# Fitting a nanobody to an Enterococcus EIIB domain

The target is a PTS EIIB type-3 domain-containing protein from Enterococcus.

Target sequence: MKKTILLVCTTGLTTNILVAKMQKLIFANDLPLELIAVPATELEREFAQYHADALLLSPQVRYLRPVVEKLVQDQQIPYEVINMAAYGMMDEVRILNSACTLLE

Starting nanobody: QVQLQESGGGLVQPGGSLRLSCAASGRFSSNSWASWFRQAPGKEREFVAVAFSSGGGTFYADSVQGRFTVSRDDAKNTVYLQMNSLKPEDTAVYYCAIWDPGRGPGSKSYWGQGTQVTVSS

Modelled complex:
């Protein structure tokens, strides 16, 4: 059964490349994970539609922490802000490893 | 190239335990991921567990969470899978695999030949 990770982000080239790299890594290792990129402006709508097992926030959307905390409180869904250095380097291995740690 | 050899499979009764080992012919990187997959008759190969980079975390398929433990001993070039509370549905050929990050597109994966685990009364 797959776990669902919502990656909350802005739209842009760096974000698209990072998401593609993470999805490639998931596929190459047959991990039972689904990564869905969610624009910050659609967070509440998309969260209501999907059963998320964890949320990752890109550094640009860290201002959404209060909104995320409110959304996840009843279900105790874990979340974290992606490390700035890892995001800037598009370090998909480090970011995915952190996301998997949230899911345990 | 790294060659992988699984061992420790066998026949065990439901509720029993087995420990699988995967010996590598050479050193694998501390940044590599070591994983276990399994394939039951008539089914596609499925993910079981992964030990991330040395000192990193682990991750498990829902069907084995809490019953199986993956570990790695980089000094011995060996990966382990401790399987407890075995069920008939765990019957499969178990494969270990090493994924080596840091090479461009198409990062290499090395696969073992598999070891049979049969859980039956």
């Amino acid at each position: 059964m797959k776990k669902t990770i919502l990656l909350v982000c802005t739209t842009g080239l760096t974000t698209n490349i990072l998401v593609a790299k993470m999805q490639k890594l998931i596929f190459a290792n047959d991990l039972p994970l689904e990564l869905i990129a969610v624009p910050a402006t659609e967070l509440e709508r998309e969260f209501a539609q999907y059963h998320a097992d964890a949320l990752l926030l890109s550094p640009q959307v860290r201002y959404l922490r209060p909104v995320v905390e409110k959304l996840v409180q009843d279900q105790q869904i874990p979340y974290e802000v992606i490390n700035m250095a890892a995001y800037g380097m598009m370090d998909e291995v480090r970011i995915l490893n952190s996301a998997c740690t949230l899911l345990e | 190239q790294v060659q992988l050899q699984e061992s420790g499979g066998g026949l065990v009764q439901p509720g029993g335990s087995l420990r699988l080992s995967c010996a590598a012919s050479g050193r694998f990187s501390s940044n590599s991921w070591a994983s276990w997959f399994r394939q039951a008759p008539g089914k596609e190969r499925e993910f079981v567990a992964v030990a991330f980079s040395s000192g990193g975390g682990t991750f498990y398929a829902d069907s084995v969470q809490g019953r199986f433990t993956v570990s790695r001993d980089d000094a011995k070039n060996t990966v382990y899978l401790q399987m407890n509370s075995l069920k008939p549905e765990d019957t499969a050929v178990y494969y270990c695999a090493i994924w080596d990050p840091g090479r461009g597109p198409g990062s290499k994966s090395y696969w073992g030949q598999g070891t049979q685990v049969t859980v039956s009364s």

The target site spans two helices, one bearing Leu25, Ala28 and Asn29, the other Val93, Leu96, Asn97, Cys100 and Thr101. Beside them lie the Asp30–Pro32 loop, Leu33 and the terminal Glu104.

Numbering runs sequentially along each chain, without an antibody scheme. Each round modifies the binder's best design so far, the incumbent. All structures and binding outcomes here are computed rather than measured.

## Round 1: F52V

Binder Phe52, in CDR2, rests against target Asn97 and Cys100. Is predicted binding lower or higher after F52V?

Lower. No reliable pose emerges; valine may be too short to reach this helix.

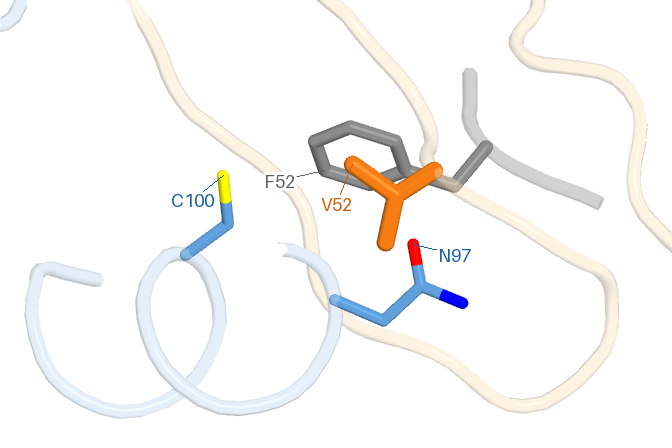
F52V beside target Asn97 and Cys100, with the old side chain gray, the new one orange and target residues blue. In every panel, a dashed line is a polar contact in that particular model; some don't hold up in repeat predictions, and the text doesn't count them.

## Round 2: W33F

Binder Trp33, in CDR1, covers target Leu25, Asn29, Val93 and Leu96. Is W33F predicted to be favourable or unfavourable?

Neither; it looks neutral, and the incumbent stays. Phe33 gives up only Leu96, which binder Phe52 picks up, perhaps compensating.

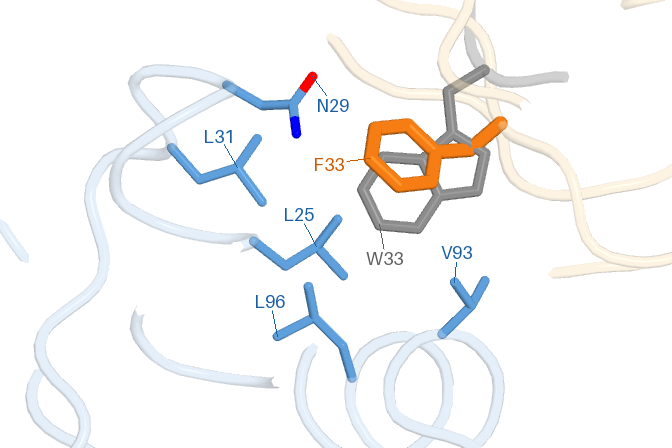
W33F with target Leu25, Asn29, Val93 and Leu96.

## Round 3: T58A

Binder Thr58, in CDR2, grazes target Glu104. Is the T58A variant predicted to bind more strongly?

No, it appears comparable and is not kept. Alanine grazes Glu104 too, suggesting the threonine contributes little here.

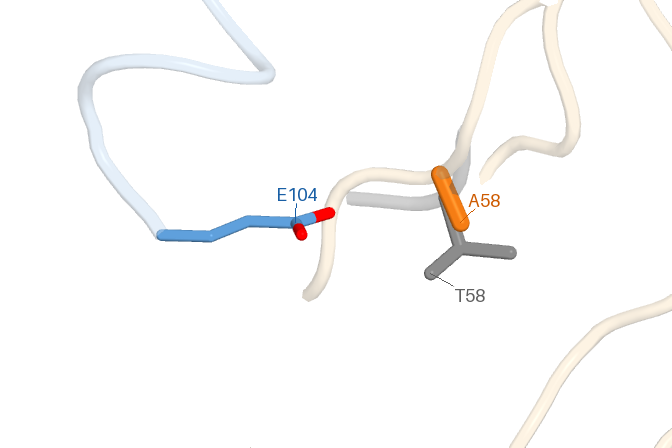
T58A beside target Glu104.

## Round 4: T58S/W99R

Binder Thr58 skims target Glu104, while Trp99, in CDR3, contacts target Leu25, Asn29 and Val93. Does T58S/W99R lose or gain predicted affinity?

It loses heavily, with no dependable pose. Since position 58 tolerated alanine, the likelier cause is charged arginine on a largely nonpolar patch.

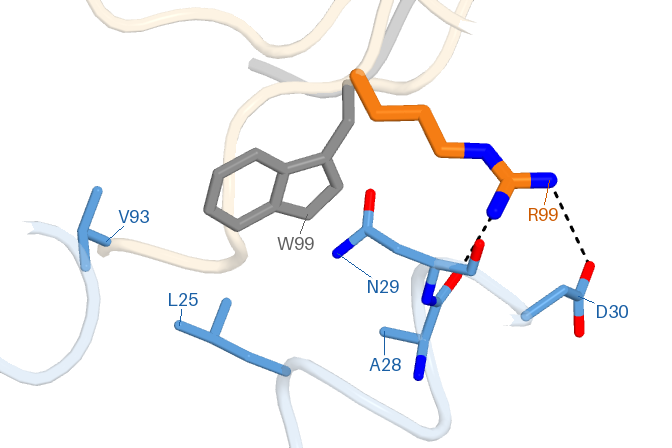
W99R with target Leu25, Asn29 and Val93.

## Round 5: F59L

Binder Phe59, in CDR2, touches target Pro32, Leu33, Cys100 and Leu103, with a backbone hydrogen bond to Glu104. Does F59L lower or raise predicted binding?

It raises it, giving a new incumbent. Leu59 retains only Pro32 and Leu33, but binder Val50 and Phe52 reach target Leu31. Target Asn97 trades Phe52 packing for a hydrogen bond with binder Trp33. The smaller side chain may let its neighbours settle better.

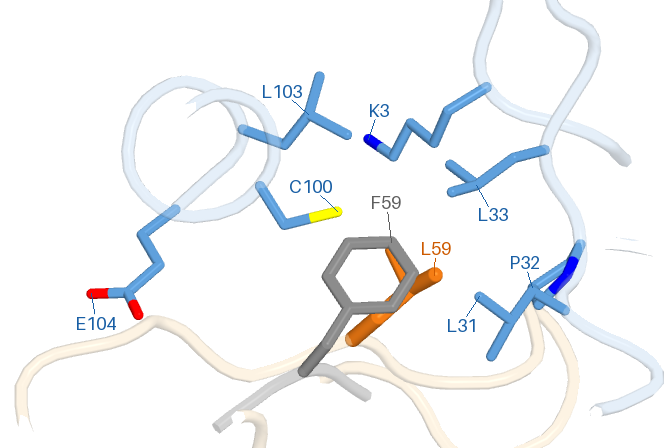
F59L with target Pro32, Leu33, Cys100 and Leu103.

## Round 6: L59S

Binder Leu59 leans on target Pro32 and Leu33. Should L59S be favourable or unfavourable in the model?

Strongly unfavourable, leaving no credible pose. Small, polar serine probably cannot cover these hydrophobic residues.

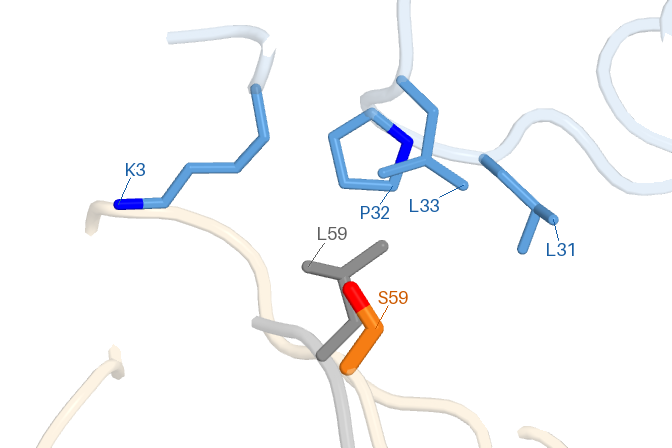
L59S beside target Pro32 and Leu33.

## Round 7: W33I/F52S

Binder Trp33 spans target Leu25, Asn29, Leu31, Val93 and Leu96 and hydrogen-bonds to Asn97; Phe52 meets target Leu31 and Cys100. Is W33I/F52S expected to bind more strongly?

No, far more weakly, without a reliable pose. Removing both rings plausibly strips too much hydrophobic surface.

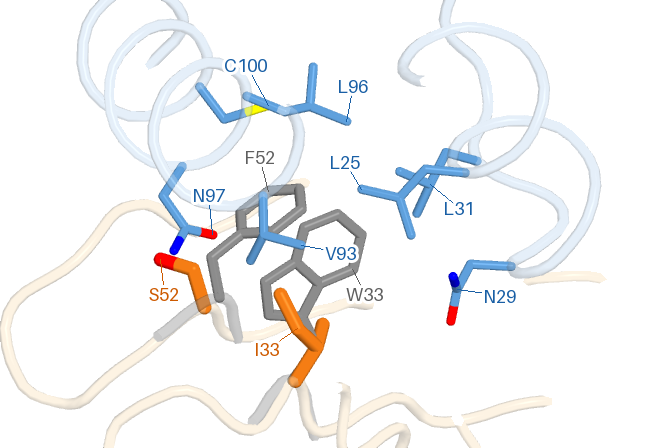
W33I/F52S laid onto the earlier design's pose, with target Leu25, Leu31, Val93 and Cys100.

## Round 8: F52K/G56H

Binder Phe52 contacts target Leu31 and Cys100, and Gly56, also in CDR2, brushes target Thr101 and Glu104. Does predicted affinity fall or rise with F52K/G56H?

It falls sharply, and placement becomes uncertain. Lysine may bury a charge, or histidine may crowd the loop.

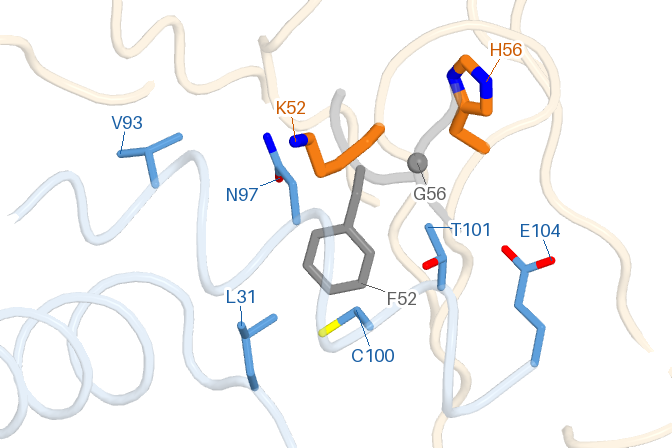
F52K/G56H laid onto the earlier design's pose, with target Leu31, Cys100, Thr101 and Glu104.

## Round 9: W33Q/L59F

Binder Trp33 bridges the target helices, and Leu59 touches target Pro32 and Leu33. Is computed binding lower or higher after W33Q/L59F?

Much lower, with no trustworthy pose. Phe59 undoes an earlier gain, and polar glutamine probably suits target Leu25 and Val93 poorly.

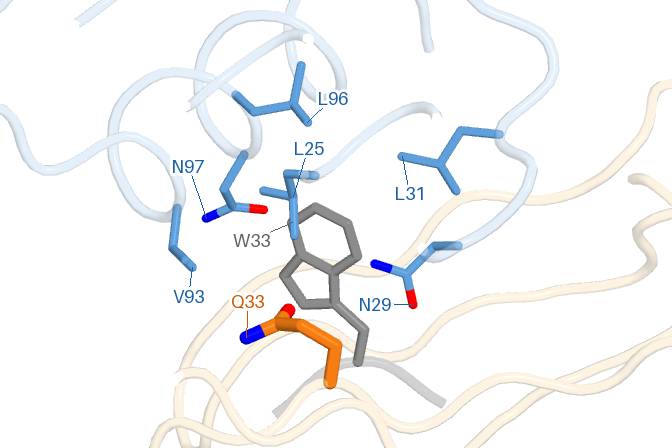
W33Q with target Leu25, Asn29, Val93 and Leu96.

## Round 10: G56P/L59I

Binder Gly56 skims target Thr101 and Glu104; Leu59 meets target Pro32 and Leu33. Is G56P/L59I predicted to help or hinder?

It hinders greatly, and no convincing pose forms. Proline restricts the backbone and isoleucine branches close to it; either could distort CDR2.

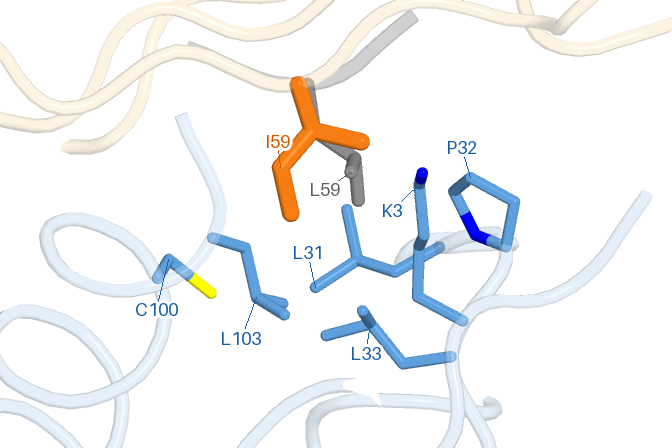
L59I with target Leu31, Pro32 and Leu33.

## Round 11: S53H/L59Y

Binder Ser53, in CDR2, hydrogen-bonds to target Asn97, while Leu59 covers target Pro32 and Leu33. Is S53H/L59Y predicted to bind more tightly?

No, much more weakly, lacking a dependable pose. Both substitutions add bulk, and histidine may also break the hydrogen bond.

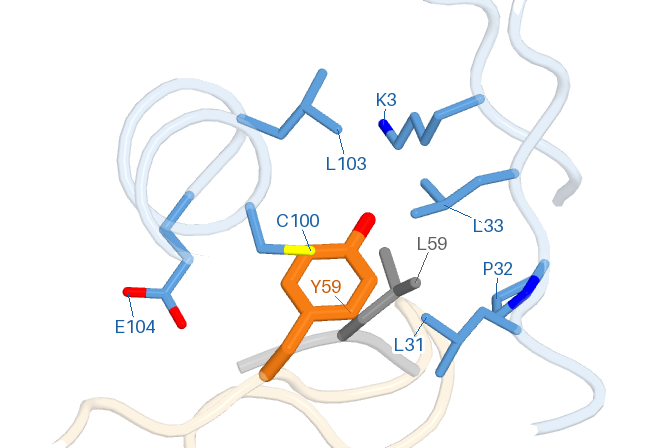
L59Y with target Pro32, Leu33 and Leu103.

## Round 12: W33Y/F52I

Binder Trp33 lies across both target helices, and Phe52 touches target Leu31 and Cys100. Does W33Y/F52I lose or gain modelled affinity?

It loses a great deal, with no settled pose. Isoleucine shares valine's early branching, which may fit badly at 52, though tyrosine's hydroxyl could also be responsible.

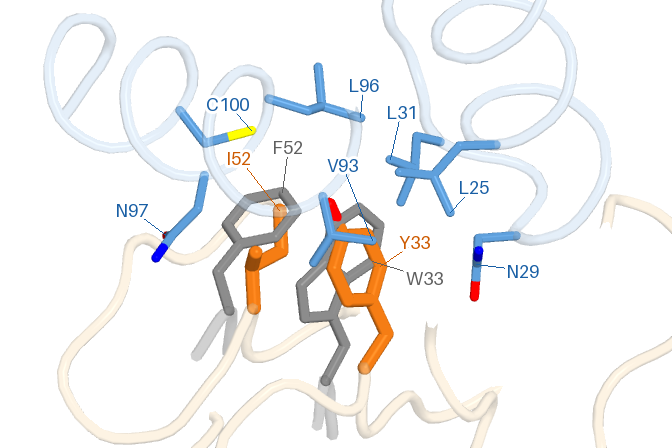
W33Y/F52I with target Leu25, Leu31, Val93 and Cys100.

## Round 13: G57A

Binder Gly57, in CDR2, only grazes target Asn97, Cys100, Thr101 and Glu104. Is predicted binding lower or higher after G57A?

Higher, and this becomes the incumbent. Ala57 nestles against Cys100 and Thr101, its backbone hydrogen-bonding to Asn97 in place of binder Trp33 and Ser53. Binder Thr58 gains a hydrogen bond to Glu104, and Leu59 reaches target Leu31. The methyl likely fills a small gap and steadies the loop.

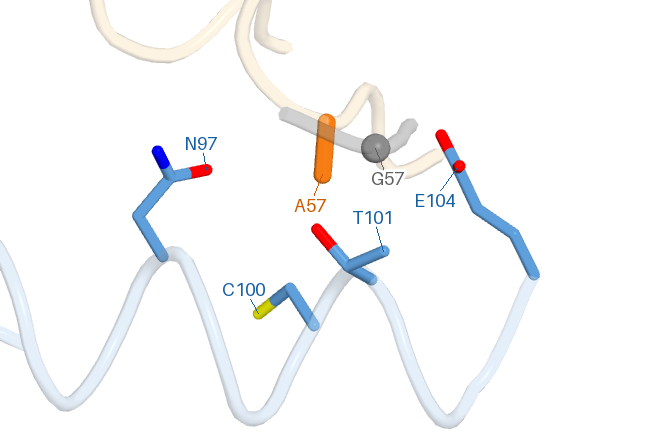
G57A with target Asn97, Cys100, Thr101 and Glu104.

## Round 14: A57L/T58I

Binder Ala57 sits against target Asn97, Cys100 and Thr101; Thr58 hydrogen-bonds to target Glu104. Is A57L/T58I computed to be favourable or unfavourable?

Highly unfavourable, with no credible pose. Leucine may overfill the gap, and isoleucine lacks threonine's hydrogen-bonding hydroxyl.

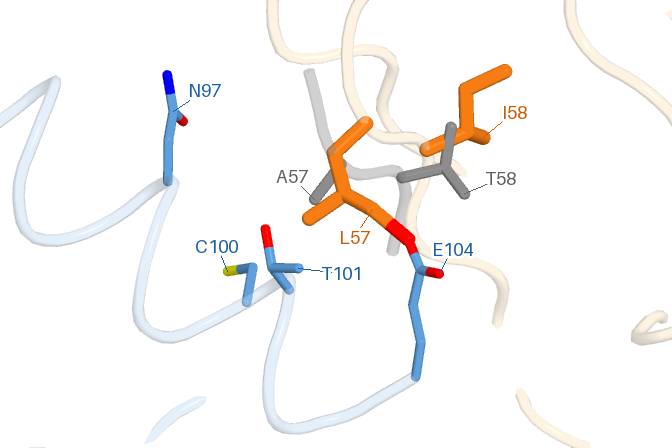
A57L/T58I with target Asn97, Cys100, Thr101 and Glu104.

## Round 15: L59F/P105G

Binder Leu59 contacts target Leu31, Pro32 and Leu33; Pro105, in CDR3, has no lasting target contact. Is L59F/P105G expected to bind more strongly?

No, far more weakly. Phe59 exchanges Leu31 for target Lys3 and Leu103, and binder Thr58 loses a hydrogen bond to target Glu104. The ring may displace CDR2, while glycine may loosen CDR3.

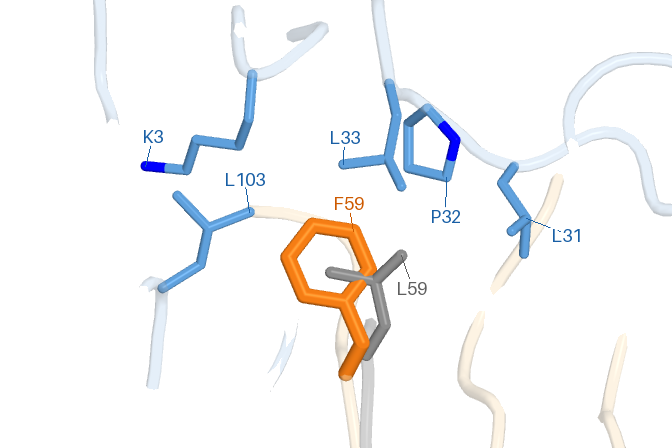
L59F with target Lys3, Leu31, Pro32, Leu33 and Leu103.

## Round 16: S32A/W33F

Binder Ser32, in CDR1, makes no steady target contact; Trp33 covers target Leu25, Asn29, Leu31, Val93 and Leu96. Does S32A/W33F lose or gain predicted affinity?

It gains and becomes the incumbent. Phe33 keeps Leu25, Asn29 and Val93, and Ala32 stays off the target. Binder Ser53 regains its hydrogen bond to target Asn97, while Leu59 and Asp62 release target Leu31 and Met1, respectively. W33F alone looked neutral earlier, so Ala32 or the altered CDR2 may matter; the contacts leave this open.

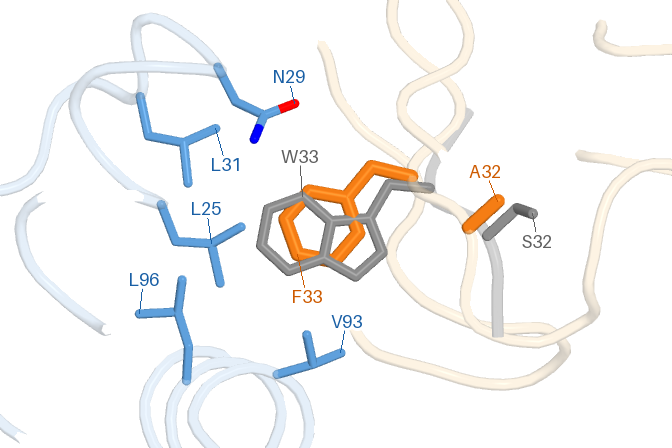
S32A/W33F with target Leu25, Asn29, Leu31, Val93 and Leu96.

## Round 17: A57G

Binder Ala57 touches target Cys100 and Thr101 and hydrogen-bonds through its backbone to Asn97. Does A57G lower or raise predicted binding?

It lowers it greatly. The hydrogen bond survives but the packing disappears, pointing to the methyl group's importance.

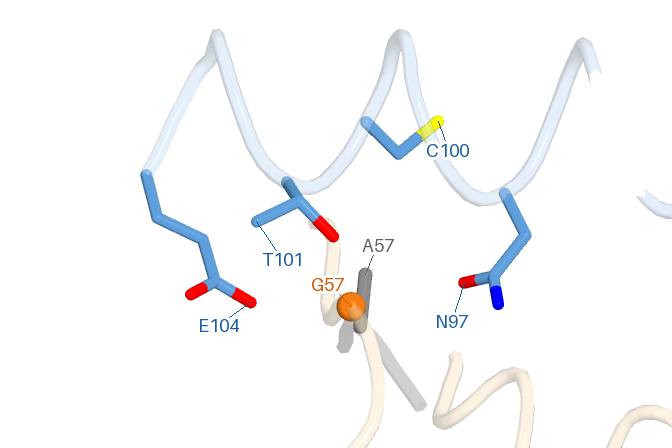
A57G with target Asn97, Cys100 and Thr101.

## Round 18: F52L/W99Y

Binder Phe52 meets target Leu31, Asn97 and Cys100; Trp99 meets target Leu25, Asn29 and Val93. Is F52L/W99Y predicted to be favourable or unfavourable?

Favourable, making a new incumbent. Leu52 keeps Asn97 and Cys100, and Tyr99 lies against target Ala28 and Asn29. Binder Asn31, Phe47 and Leu59 pick up target Val93, Asp30 and Leu31, respectively, though Ala57 leaves target Thr101. Slimmer side chains may seat the binder better, but neither substitution can be credited alone.

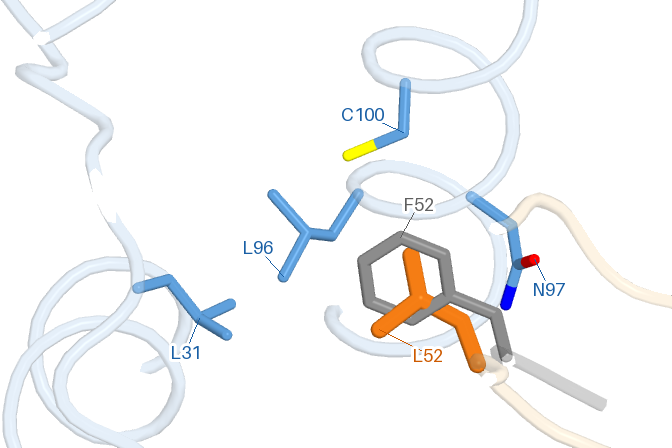
F52L with target Leu31, Leu96, Asn97 and Cys100.

## Round 19: N31D/S109Y

Binder Asn31, in CDR1, rests on target Val93; Ser109, in CDR3, has no persistent target contact. Is N31D/S109Y predicted to bind more strongly?

No, more weakly, so the incumbent stands. Asp31 scarcely reaches Val93, Tyr109 takes target Ala28 from binder Tyr99, and Leu59 loses target Leu31. Charge beside valine or competition between the tyrosines could be the cause.

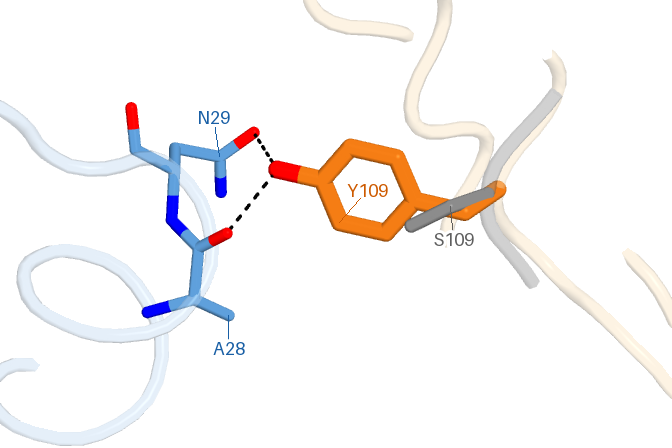
S109Y beside target Ala28 and Asn29.

## What this target wants

The best design, from round 18, carries S32A/W33F/F52L/G57A/F59L/W99Y. It is predicted to bind far better than the start, with a confidently modelled interface.

Final nanobody: QVQLQESGGGLVQPGGSLRLSCAASGRFSSNAFASWFRQAPGKEREFVAVALSSGGATLYADSVQGRFTVSRDDAKNTVYLQMNSLKPEDTAVYYCAIYDPGRGPGSKSYWGQGTQVTVSS

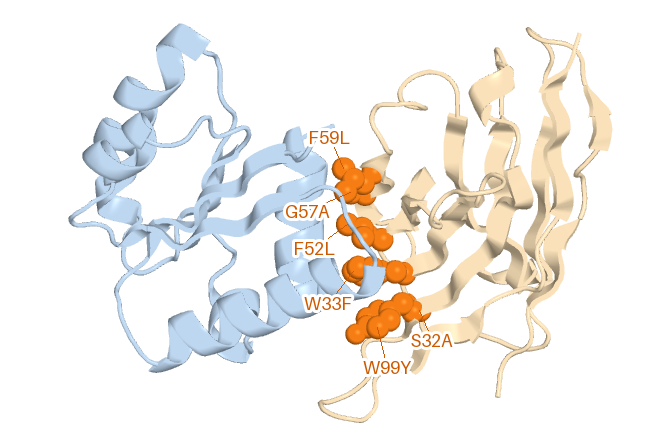
The final complex, target pale blue and binder pale orange, with side chains that differ from the start as orange spheres.

The predictions favor moderately sized hydrophobic side chains at the centre: binder Phe33 over target Leu25, Val93 and Leu96, Leu52 against target Asn97 and Cys100, and Leu59 on target Leu31, Pro32 and Leu33. Aromatic binder residues Tyr99, Phe37 and Phe47 cover the target from Ala28 to Pro32. In CDR2, the predictions favor alanine at 57, with hydrogen bonds from Ser53 and the Ala57 backbone to target Asn97, and from the Thr58 backbone to target Glu104.

They disfavor valine at binder position 52, glycine at 57, and serine or a ring at 59. Less certainly, because these come only from paired substitutions, they argue against polar or charged replacements at 33 and 52, arginine at 99, isoleucine at 52 or 59, and extra bulk at 53, 56 or 57.